# Redesigning a minibinder against a ubiquitin-like domain-containing protein

The target was a ubiquitin-like domain-containing protein from Peronosporaceae.

Target sequence: MPQPVLNLGSLAAASKDDAGKRGEESKFDHAMALQEEPIQITFLLPDDSTVSNEFKKGHTIAVLKAFLENEYDLNQEETELCLDGTVLLDPFSLTDFPCVLESSAIDIQVRHHSSDDAKSRK

Starting binder sequence: SKEEEERKREFKRLVKEWIEEVEEKMEKKEIPEDLQEEIREELRELIKEAIYYFKKAPTYNVGLLIGAFRKKNMLFILMKLREYRAKAAQ

Here is the predicted structure of the unmutated complex.
Amino acid sequence: MPQPVLNLGSLAAASKDDAGKRGEESKFDHAMALQEEPIQITFLLPDDSTVSNEFKKGHTIAVLKAFLENEYDLNQEETELCLDGTVLLDPFSLTDFPCVLESSAIDIQVRHHSSDDAKSRK
Amino acid sequence: SKEEEERKREFKRLVKEWIEEVEEKMEKKEIPEDLQEEIREELRELIKEAIYYFKKAPTYNVGLLIGAFRKKNMLFILMKLREYRAKAAQ
């Protein structure tokens, strides 16, 4: 039952560990480079108008919402972003979505629920 | 409801798998004890955040949610390993 853990197994494991470490370093470098890749995002606003801006694939959904709030006064808590029918939660990175990984441009649907509509219908 | 209990069960299962993956990686990589503690602290914080969104978005796909946090944790581990190895090479 003794496994040859210390002799050939150790040498093989060390060799595999070195190759695995180099492979993980390459995957990490690729992942970090992906974070910096530019992507053009076109926002489809509720009034059927569109606005576009360049972002990095590593940006979070919160960054996208902050852009919309700063430029178009869309309150972040009342704003919902959707990509291909999937709601995008604030902590997600664009890289969490496979359609982003090989794309240079995407469309994001913007849904906005204003509390002012409720007040104005008195 | 049965749907809510099934979703909760799946969430717990995926978190357990995530924790097991992290512990296995730390053992296989022979990560130093102080770095292991940093990784576990990040893991605990990410799990707390995942629980927050699990509750806040009760119909959201659990696999997608956990996958995003699991990816964050894995990138953290790789970053810390790179930093540790760079210091050891000085």
């Amino acid at each position: 039952m003794p496994q040859p853990v210390l002799n050939l197994g150790s040498l093989a494991a060390a060799s595999k560990d070195d190759a695995g470490k180099r492979g993980e370093e390459s995957k990490f470098d690729h992942a970090m480079a992906l974070q910096e890749e530019p992507i053009q995002i076109t926002f489809l606003l509720p009034d059927d108008s569109t606005v576009s801006n360049e972002f990095k694939k590593g940006h979070t959904i919160a960054v996208l919402k902050a852009f919309l709030e700063n430029e178009y006064d869309l309150n972040q808590e009342e704003t919902e972003l959707c990509l291909d029918g999937t709601v995008l939660l604030d902590p997600f990175s664009l890289t969490d979505f496979p359609c982003v990984l090989e794309s240079s441009a995407i469309d994001i649907q913007v849904r906005h629920h204003s509390s002012d509509d409720a007040k104005s219908r008195k | 409801s049965k749907e809510e209990e099934e979703r909760k069960r799946e969430f717990k299962r995926l978190v357990k798998e995530w924790i097991e993956e992290v512990e296995e990686k730390m053992e296989k990589k022979e990560i130093p004890e102080d770095l292991q503690e940093e990784i576990r602290e990040e893991l605990r914080e990410l799990i707390k955040e995942a629980i927050y969104y699990f509750k806040k978005a009760p119909t959201y796909n659990v696999g997608l949610l956990i996958g995003a946090f699991r990816k964050k944790n894995m990138l953290f581990i790789l970053m810390k390993l790179r930093e540790y190895r760079a210091k050891a090479a000085q």

Every structure and every effect on binding described here was computed, and none was measured.

## Trial 1: R82E

The binder's Arg82, in helix 3, lay against target Phe28 and formed a salt bridge with Asp29. Introducing R82E was predicted to leave affinity about the same, and the starting design was retained. Glu82 still touched Phe28, but the binder shifted, losing its salt bridges to target Asp29 and Glu24 and the contact of its Leu75 with Phe28. The contacts did not explain why this cost so little.

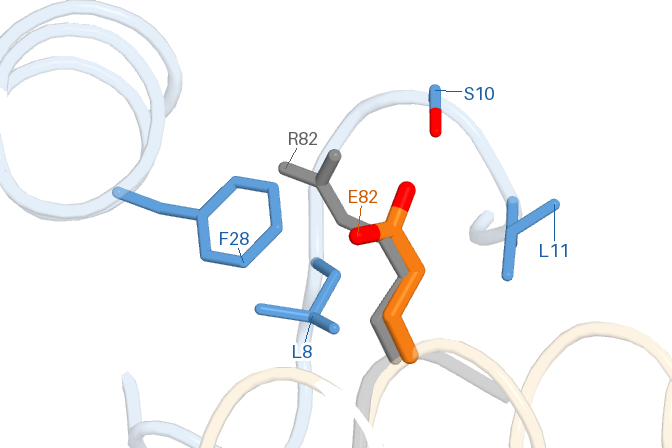
R82E, with the old binder laid onto the new pose, showing the old side chain in gray, the new one in orange, and target Leu8, Ser10, Leu11 and Phe28 in blue. Here and below, any dashes link polar atoms that lie close in one sampled model; a bond that most other predictions lack is treated as absent in the text.

## Trial 2: K29A and L64Y

The binder's Lys29, in helix 1, paired with target Glu24, while its Leu64, in helix 3, rested on target Phe92. The binder bearing K29A and L64Y was predicted to engage the target less tightly than the starting design. It could not be placed reliably on the target, so neither change could be singled out.

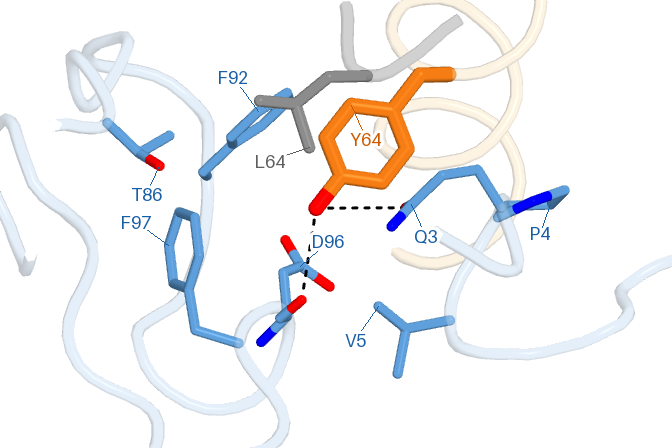
L64Y, shown with target residues including Thr86, Phe92, Asp96 and Phe97.

## Trial 3: K29Q and N61L

This pair replaced the binder's Lys29, the partner of target Glu24, and its Asn61, a helix 3 residue with no consistent contact. Predicted affinity increased following K29Q and N61L, and both were carried forward.

Gln29 only grazed Glu24, while Leu61 settled against target Leu89. The binder shifted: its Tyr53 traded target Leu89 for Asp90, and its Tyr60 stopped packing against target Val87 and Leu89. Leucine plausibly suited this hydrophobic loop better than polar asparagine, although the two changes were not separated.

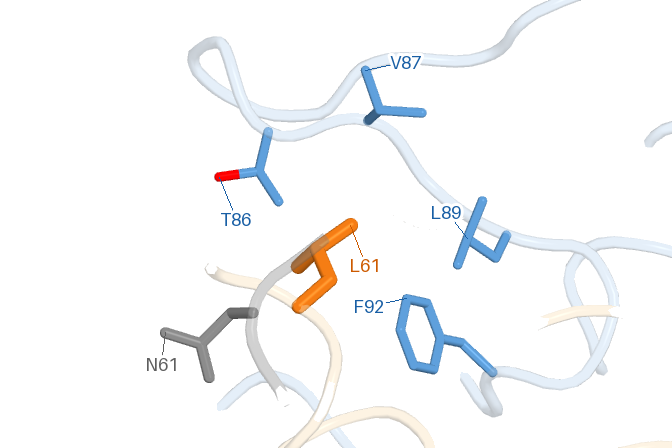
N61L, shown with target Thr86, Val87, Leu89 and Phe92.

## Trial 4: M74W

The binder's Met74, in helix 3, only brushed target Leu8. The prediction flagged M74W as probably binding far more loosely than the best design so far, and it was set aside. No dependable pose emerged, so contacts could not explain how the larger side chain fared in this design.

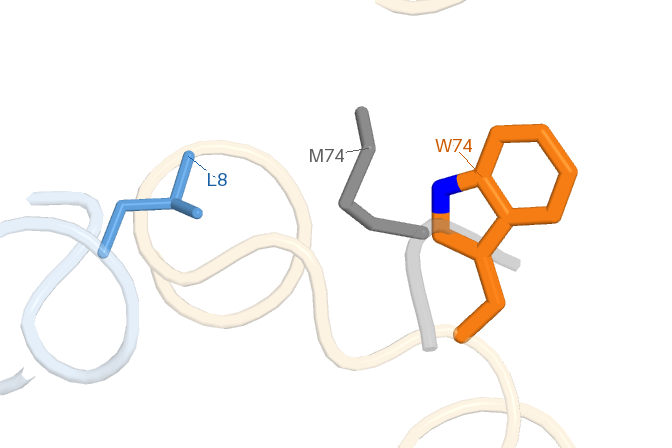
M74W, with the variant laid onto the earlier design's pose, shown with target Leu8.

## Trial 5: L64G

The binder's Leu64 now lay against two target rings, Phe92 and Phe97. Introducing L64G lowered predicted affinity, so leucine stayed. Gly64 scarcely reached Phe92. Removing the side chain probably uncovered hydrophobic surface, and glycine's flexibility may also have destabilized helix 3.

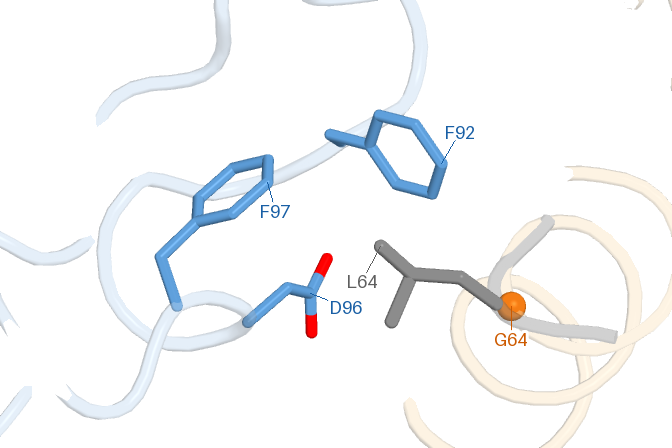
L64G, shown with target Phe92, Asp96 and Phe97.

## Trial 6: L78M

The binder's Leu78, farther along helix 3, rested on target Phe28. The binder bearing L78M was predicted to engage the target more tightly than the best design so far, and took its place. Met78 kept the Phe28 contact and also reached target Glu24. Its longer, unbranched side chain probably followed the surface of the target helix more closely.

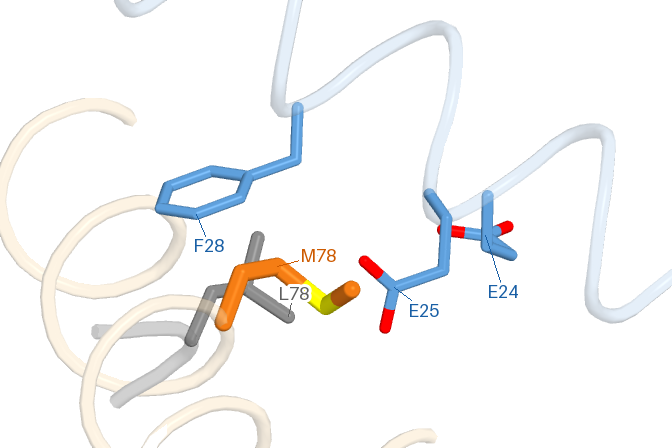
L78M, shown with target Glu24, Glu25 and Phe28.

## Trial 7: A57M and A68N

The binder's Ala57, in a loop, skimmed target Leu89, and its Ala68, in helix 3, sat against target Phe92. Following A57M and A68N, predicted affinity decreased sharply relative to the best design so far. The pose was too uncertain to assign contacts. A larger, polar residue may have fitted poorly against Phe92, but Met57 could also have been responsible.

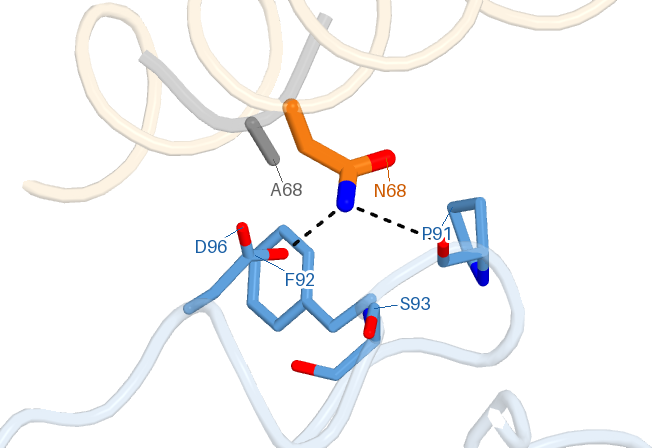
A68N, shown with target Pro91, Phe92, Ser93 and Asp96.

## Trial 8: L61E

In the best design so far, Leu61 touched target Val87, Leu89 and Phe92. The prediction flagged L61E as probably loosening binding, so leucine was kept.

Glu61 made no lasting contact. The binder's Tyr53 and Tyr60 gained packing on the target loop, but Tyr53 lost target Asp90 and binder Leu64 lost target Phe97. A carboxylate is costly to bury among nonpolar groups, so this single change supported the idea that position 61 favored a hydrophobic residue.

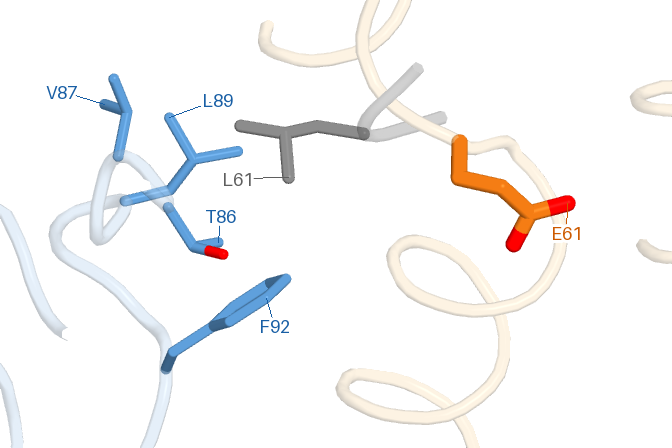
L61E, shown with target Thr86, Val87, Leu89 and Phe92.

## Trial 9: L61P and R82E

The binder's Leu61 covered that same loop patch, while its Arg82 bridged to target Glu25 and Asp29 and touched Phe28. Introducing L61P and R82E greatly lowered predicted affinity.

Pro61 had no regular partner, and Glu82 kept only Phe28. The binder moved, separating its Leu64 from target Phe97 and its Leu75 from Phe28. Proline lacks the backbone NH used in helical hydrogen bonds and was the likelier cause, since R82E alone had been tolerated, though in the starting design.

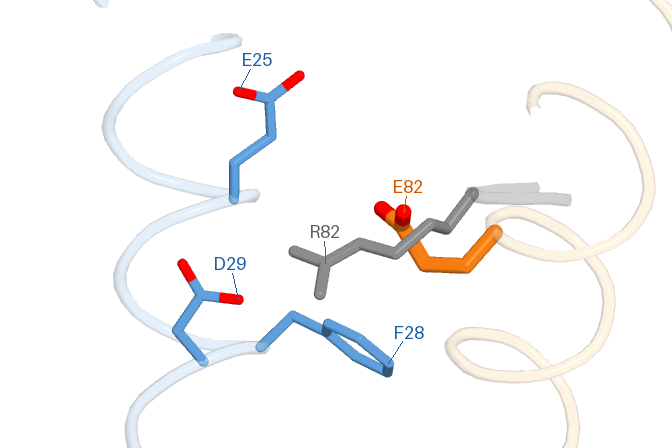
R82E, shown with target Glu25, Phe28 and Asp29.

## Trial 10: A68I and L75K

On binder helix 3, Ala68 met target Phe92 and Leu75 met target Phe28. The binder bearing A68I and L75K was predicted to engage the target far less tightly than the best design so far.

Ile68 touched target Phe92 and Asp96, but Lys75 only grazed target Phe28, Gln35 and Thr95. The binder also lost the hydrogen bond from its Tyr60 to target Val87, and the packing of its Leu64 and Leu65 against Phe97 and Phe92, respectively. Isoleucine may have wedged the loop away, while lysine may have covered Phe28 poorly.

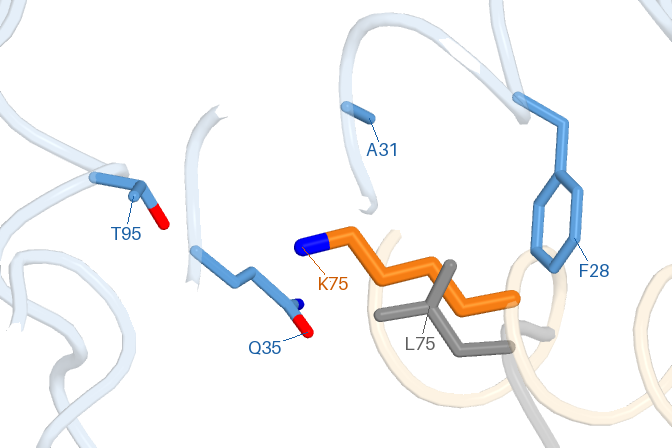
L75K, shown with target Phe28, Ala31, Gln35 and Thr95.

## Trial 11: M78V

The binder's Met78 spanned target Glu24 and Phe28. Predicted affinity decreased following M78V, and methionine remained. Val78 touched only Phe28, and the pose changed. Short, branched valine probably lacked the reach for Glu24, and it is also less favorable in a helix.

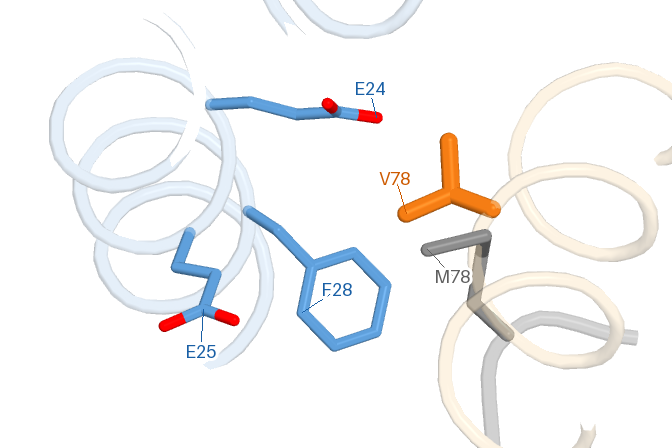
M78V, shown with target Glu24, Glu25 and Phe28.

## Trial 12: K71E

The binder's Lys71, in helix 3, hydrogen-bonded to target Thr95 and formed a salt bridge with Asp96. The prediction flagged K71E as probably binding much more loosely than the best design so far. Glu71 held neither partner. The likely reason was that glutamate could not donate the hydrogen bond and brought a negative charge toward acidic Asp96.

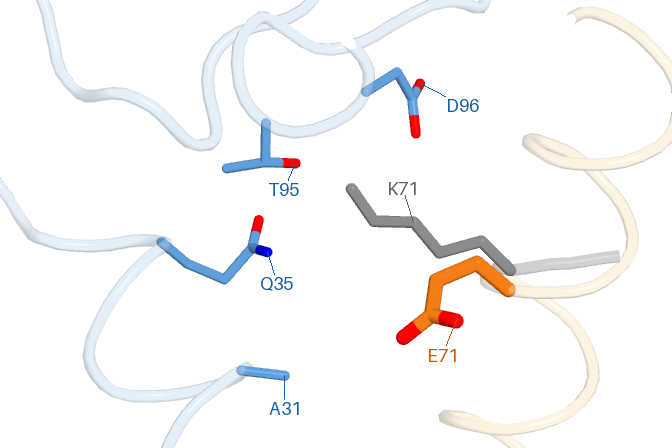
K71E, shown with target Ala31, Gln35, Thr95 and Asp96.

## Trial 13: Q29S and M79W

The binder's Gln29 lightly touched target Glu24, and its Met79, in helix 3, lightly touched target Phe28. Introducing Q29S and M79W kept predicted affinity about level, and the pair was not adopted. Ser29 lost contact, while Trp79 lay against target Phe28 and Met32. The effects may have cancelled, or both may have been small.

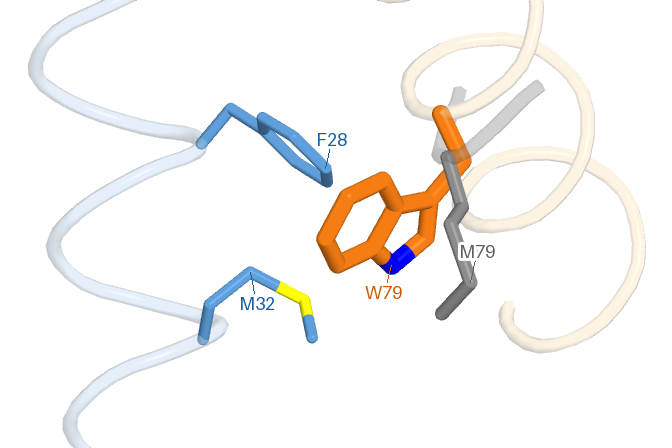
M79W, shown with target Phe28 and Met32.

## Trial 14: L75A and R85E

The binder's Leu75 leaned on target Phe28, and its Arg85, late in helix 3, paired with target Glu25. The binder bearing L75A and R85E was predicted to hold the target much less tightly than the best design so far.

Ala75 hardly reached Phe28, Glu85 sat near the like charge of Glu25, and binder Lys71 lost a hydrogen bond to target Thr95. Lost packing and repulsion could both have contributed.

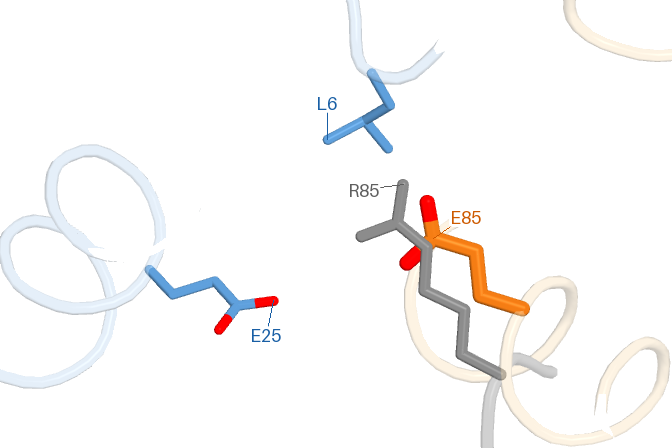
R85E, shown with target Leu6 and Glu25.

## Trial 15: N73E and M78L

The binder's Asn73, in helix 3, had no regular target partner, whereas its Met78 touched target Glu24 and Phe28. Following N73E and M78L, predicted affinity decreased relative to the best design so far. Glu73 also stayed out of contact, and Leu78 reached only Phe28. Undoing the change from trial 6 could account for the drop, although an effect of Glu73 was not excluded.

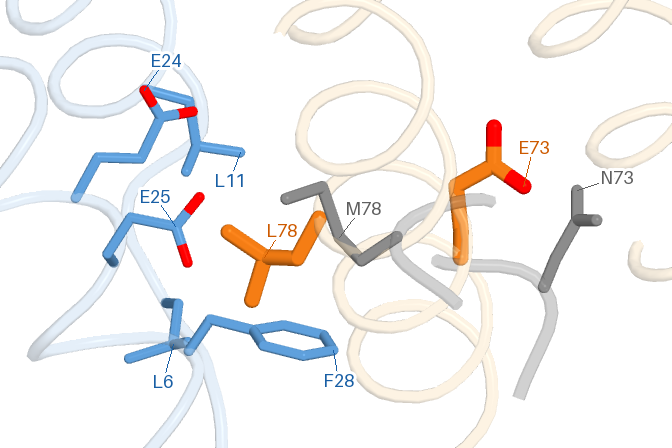
M78L and N73E, shown with target Leu6, Leu11, Glu24, Glu25 and Phe28.

## Trial 16: M74W

In the best design so far, Met74 made no consistent target contact. The prediction flagged M74W as probably tightening binding, and the change was carried forward. Trp74 hydrogen-bonded to target Glu24 and lay across Glu24, Lys27, Phe28 and Ala31. Its indole, a broad ring system with an NH donor, probably suited this partly nonpolar, partly charged surface.

The same change had fared far worse in trial 4, where the binder differed only in having Leu78 instead of Met78. Positions 74 and 78 are about a helical turn apart, so flexible methionine may have let the ring settle where leucine did not.

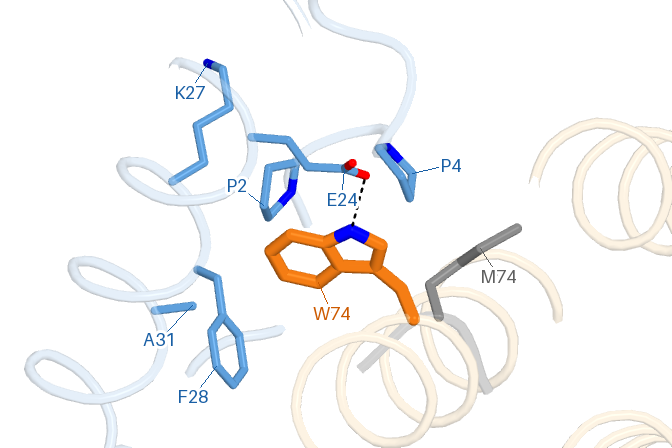
M74W, shown with target residues including Glu24, Lys27, Phe28 and Ala31.

## Trial 17: R70Y and M78V

The binder's Arg70, in helix 3, had no persistent contact, while its Met78 now touched target Glu24, Glu25 and Phe28. Introducing R70Y and M78V lowered predicted affinity steeply. Tyr70 found no partner, Val78 retained only Phe28, and binder Gln29 lost a hydrogen bond it had formed with Glu24. Valine probably contributed, given trial 11, but the share due to Tyr70 was unknown.

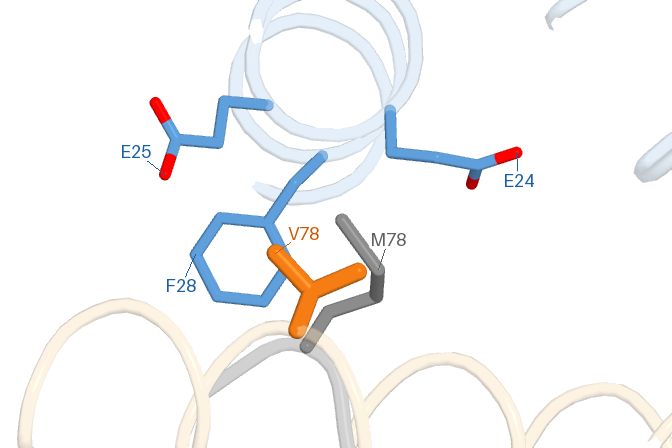
M78V, shown with target Glu24, Glu25 and Phe28.

## Trial 18: K71V and K72Y

The binder's Lys71 hydrogen-bonded to the side chain and backbone of target Thr95 and paired with Asp96. Its neighbor Lys72 lay along target Pro91 and hydrogen-bonded to that residue's backbone. The binder bearing K71V and K72Y was predicted to engage the target far less tightly than the best design so far. No trustworthy pose resulted, but losing the lysines' polar interactions was a plausible cause, consistent with trial 12.

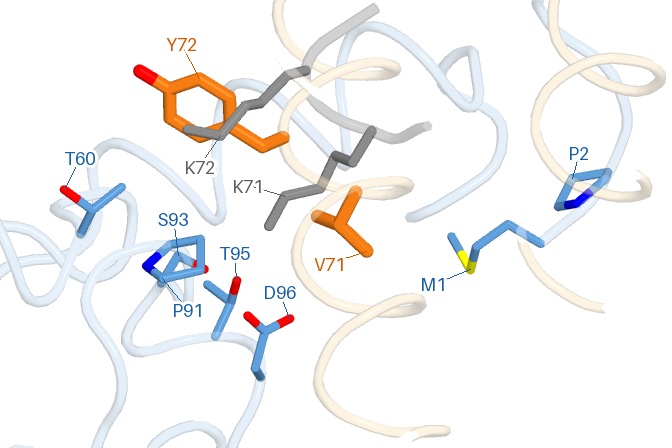
K71V and K72Y, shown with target residues including Pro91, Ser93, Thr95 and Asp96.

## Trial 19: Y53L and W74Y

The binder's Tyr53, in helix 2, rested on target Asp90 and Pro91, while its Trp74 hydrogen-bonded to target Glu24 and covered Lys27, Phe28 and Ala31. Following Y53L and W74Y, predicted affinity fell far below that of the best design so far. The binder's placement was unresolved. Both side chains had become smaller and may have covered less surface, but their effects could not be separated.

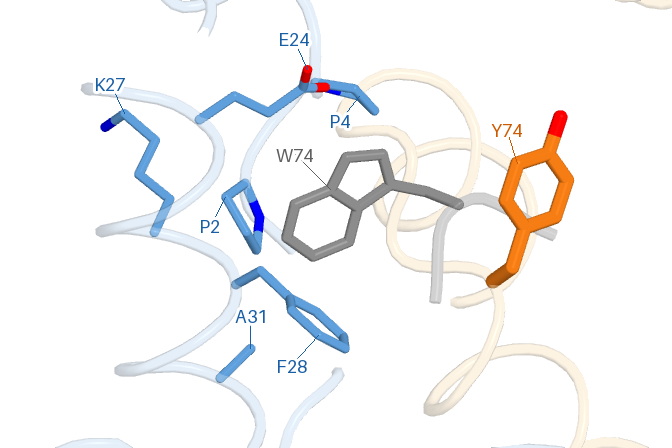
W74Y, with the variant laid onto the earlier design's pose, shown with target residues including Glu24, Lys27, Phe28 and Ala31.

## The final design and what the target favored

The best design overall came from trial 16 and carried K29Q, N61L, M74W and L78M. It was predicted to bind far better than the starting design, with a confidently modelled interface.

Final binder sequence: SKEEEERKREFKRLVKEWIEEVEEKMEKQEIPEDLQEEIREELRELIKEAIYYFKKAPTYLVGLLIGAFRKKNWLFIMMKLREYRAKAAQ

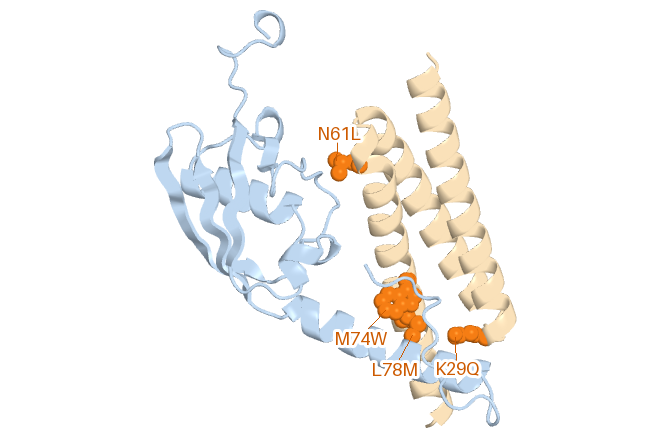
The whole final complex, with the target pale blue, the binder pale orange, and side chains that differ from the start as orange spheres.

The predictions favored a binder whose helix 3 covered two target patches. At the first, from target Val87 to Phe97, they favored leucine at binder positions 61 and 64, over glutamate and glycine respectively. The binder's Leu65 and small Ala68 also met target Phe92, and its Tyr53, Tyr60 and Phe69 lined the loop. Positive Lys71 on the binder supplied a hydrogen-bond donor for target Thr95 and a counter-charge for Asp96, with Lys72 alongside.

At the second patch, the target helix around Phe28, they favored long, flexible methionine at binder position 78 and tryptophan at 74, the latter only with Met78 present. The binder's Leu75 and Arg85 appeared worth keeping opposite target Phe28 and Glu25, though they were changed only in pairs. Binder positions 29, 79 and 82 seemed more tolerant.

The predictions argued against putting charge on the hydrophobic loop, shortening the side chains at binder positions 64 and 78, and reversing the charge at 71. Less directly, the paired changes warned against proline at 61 and added bulk at 68.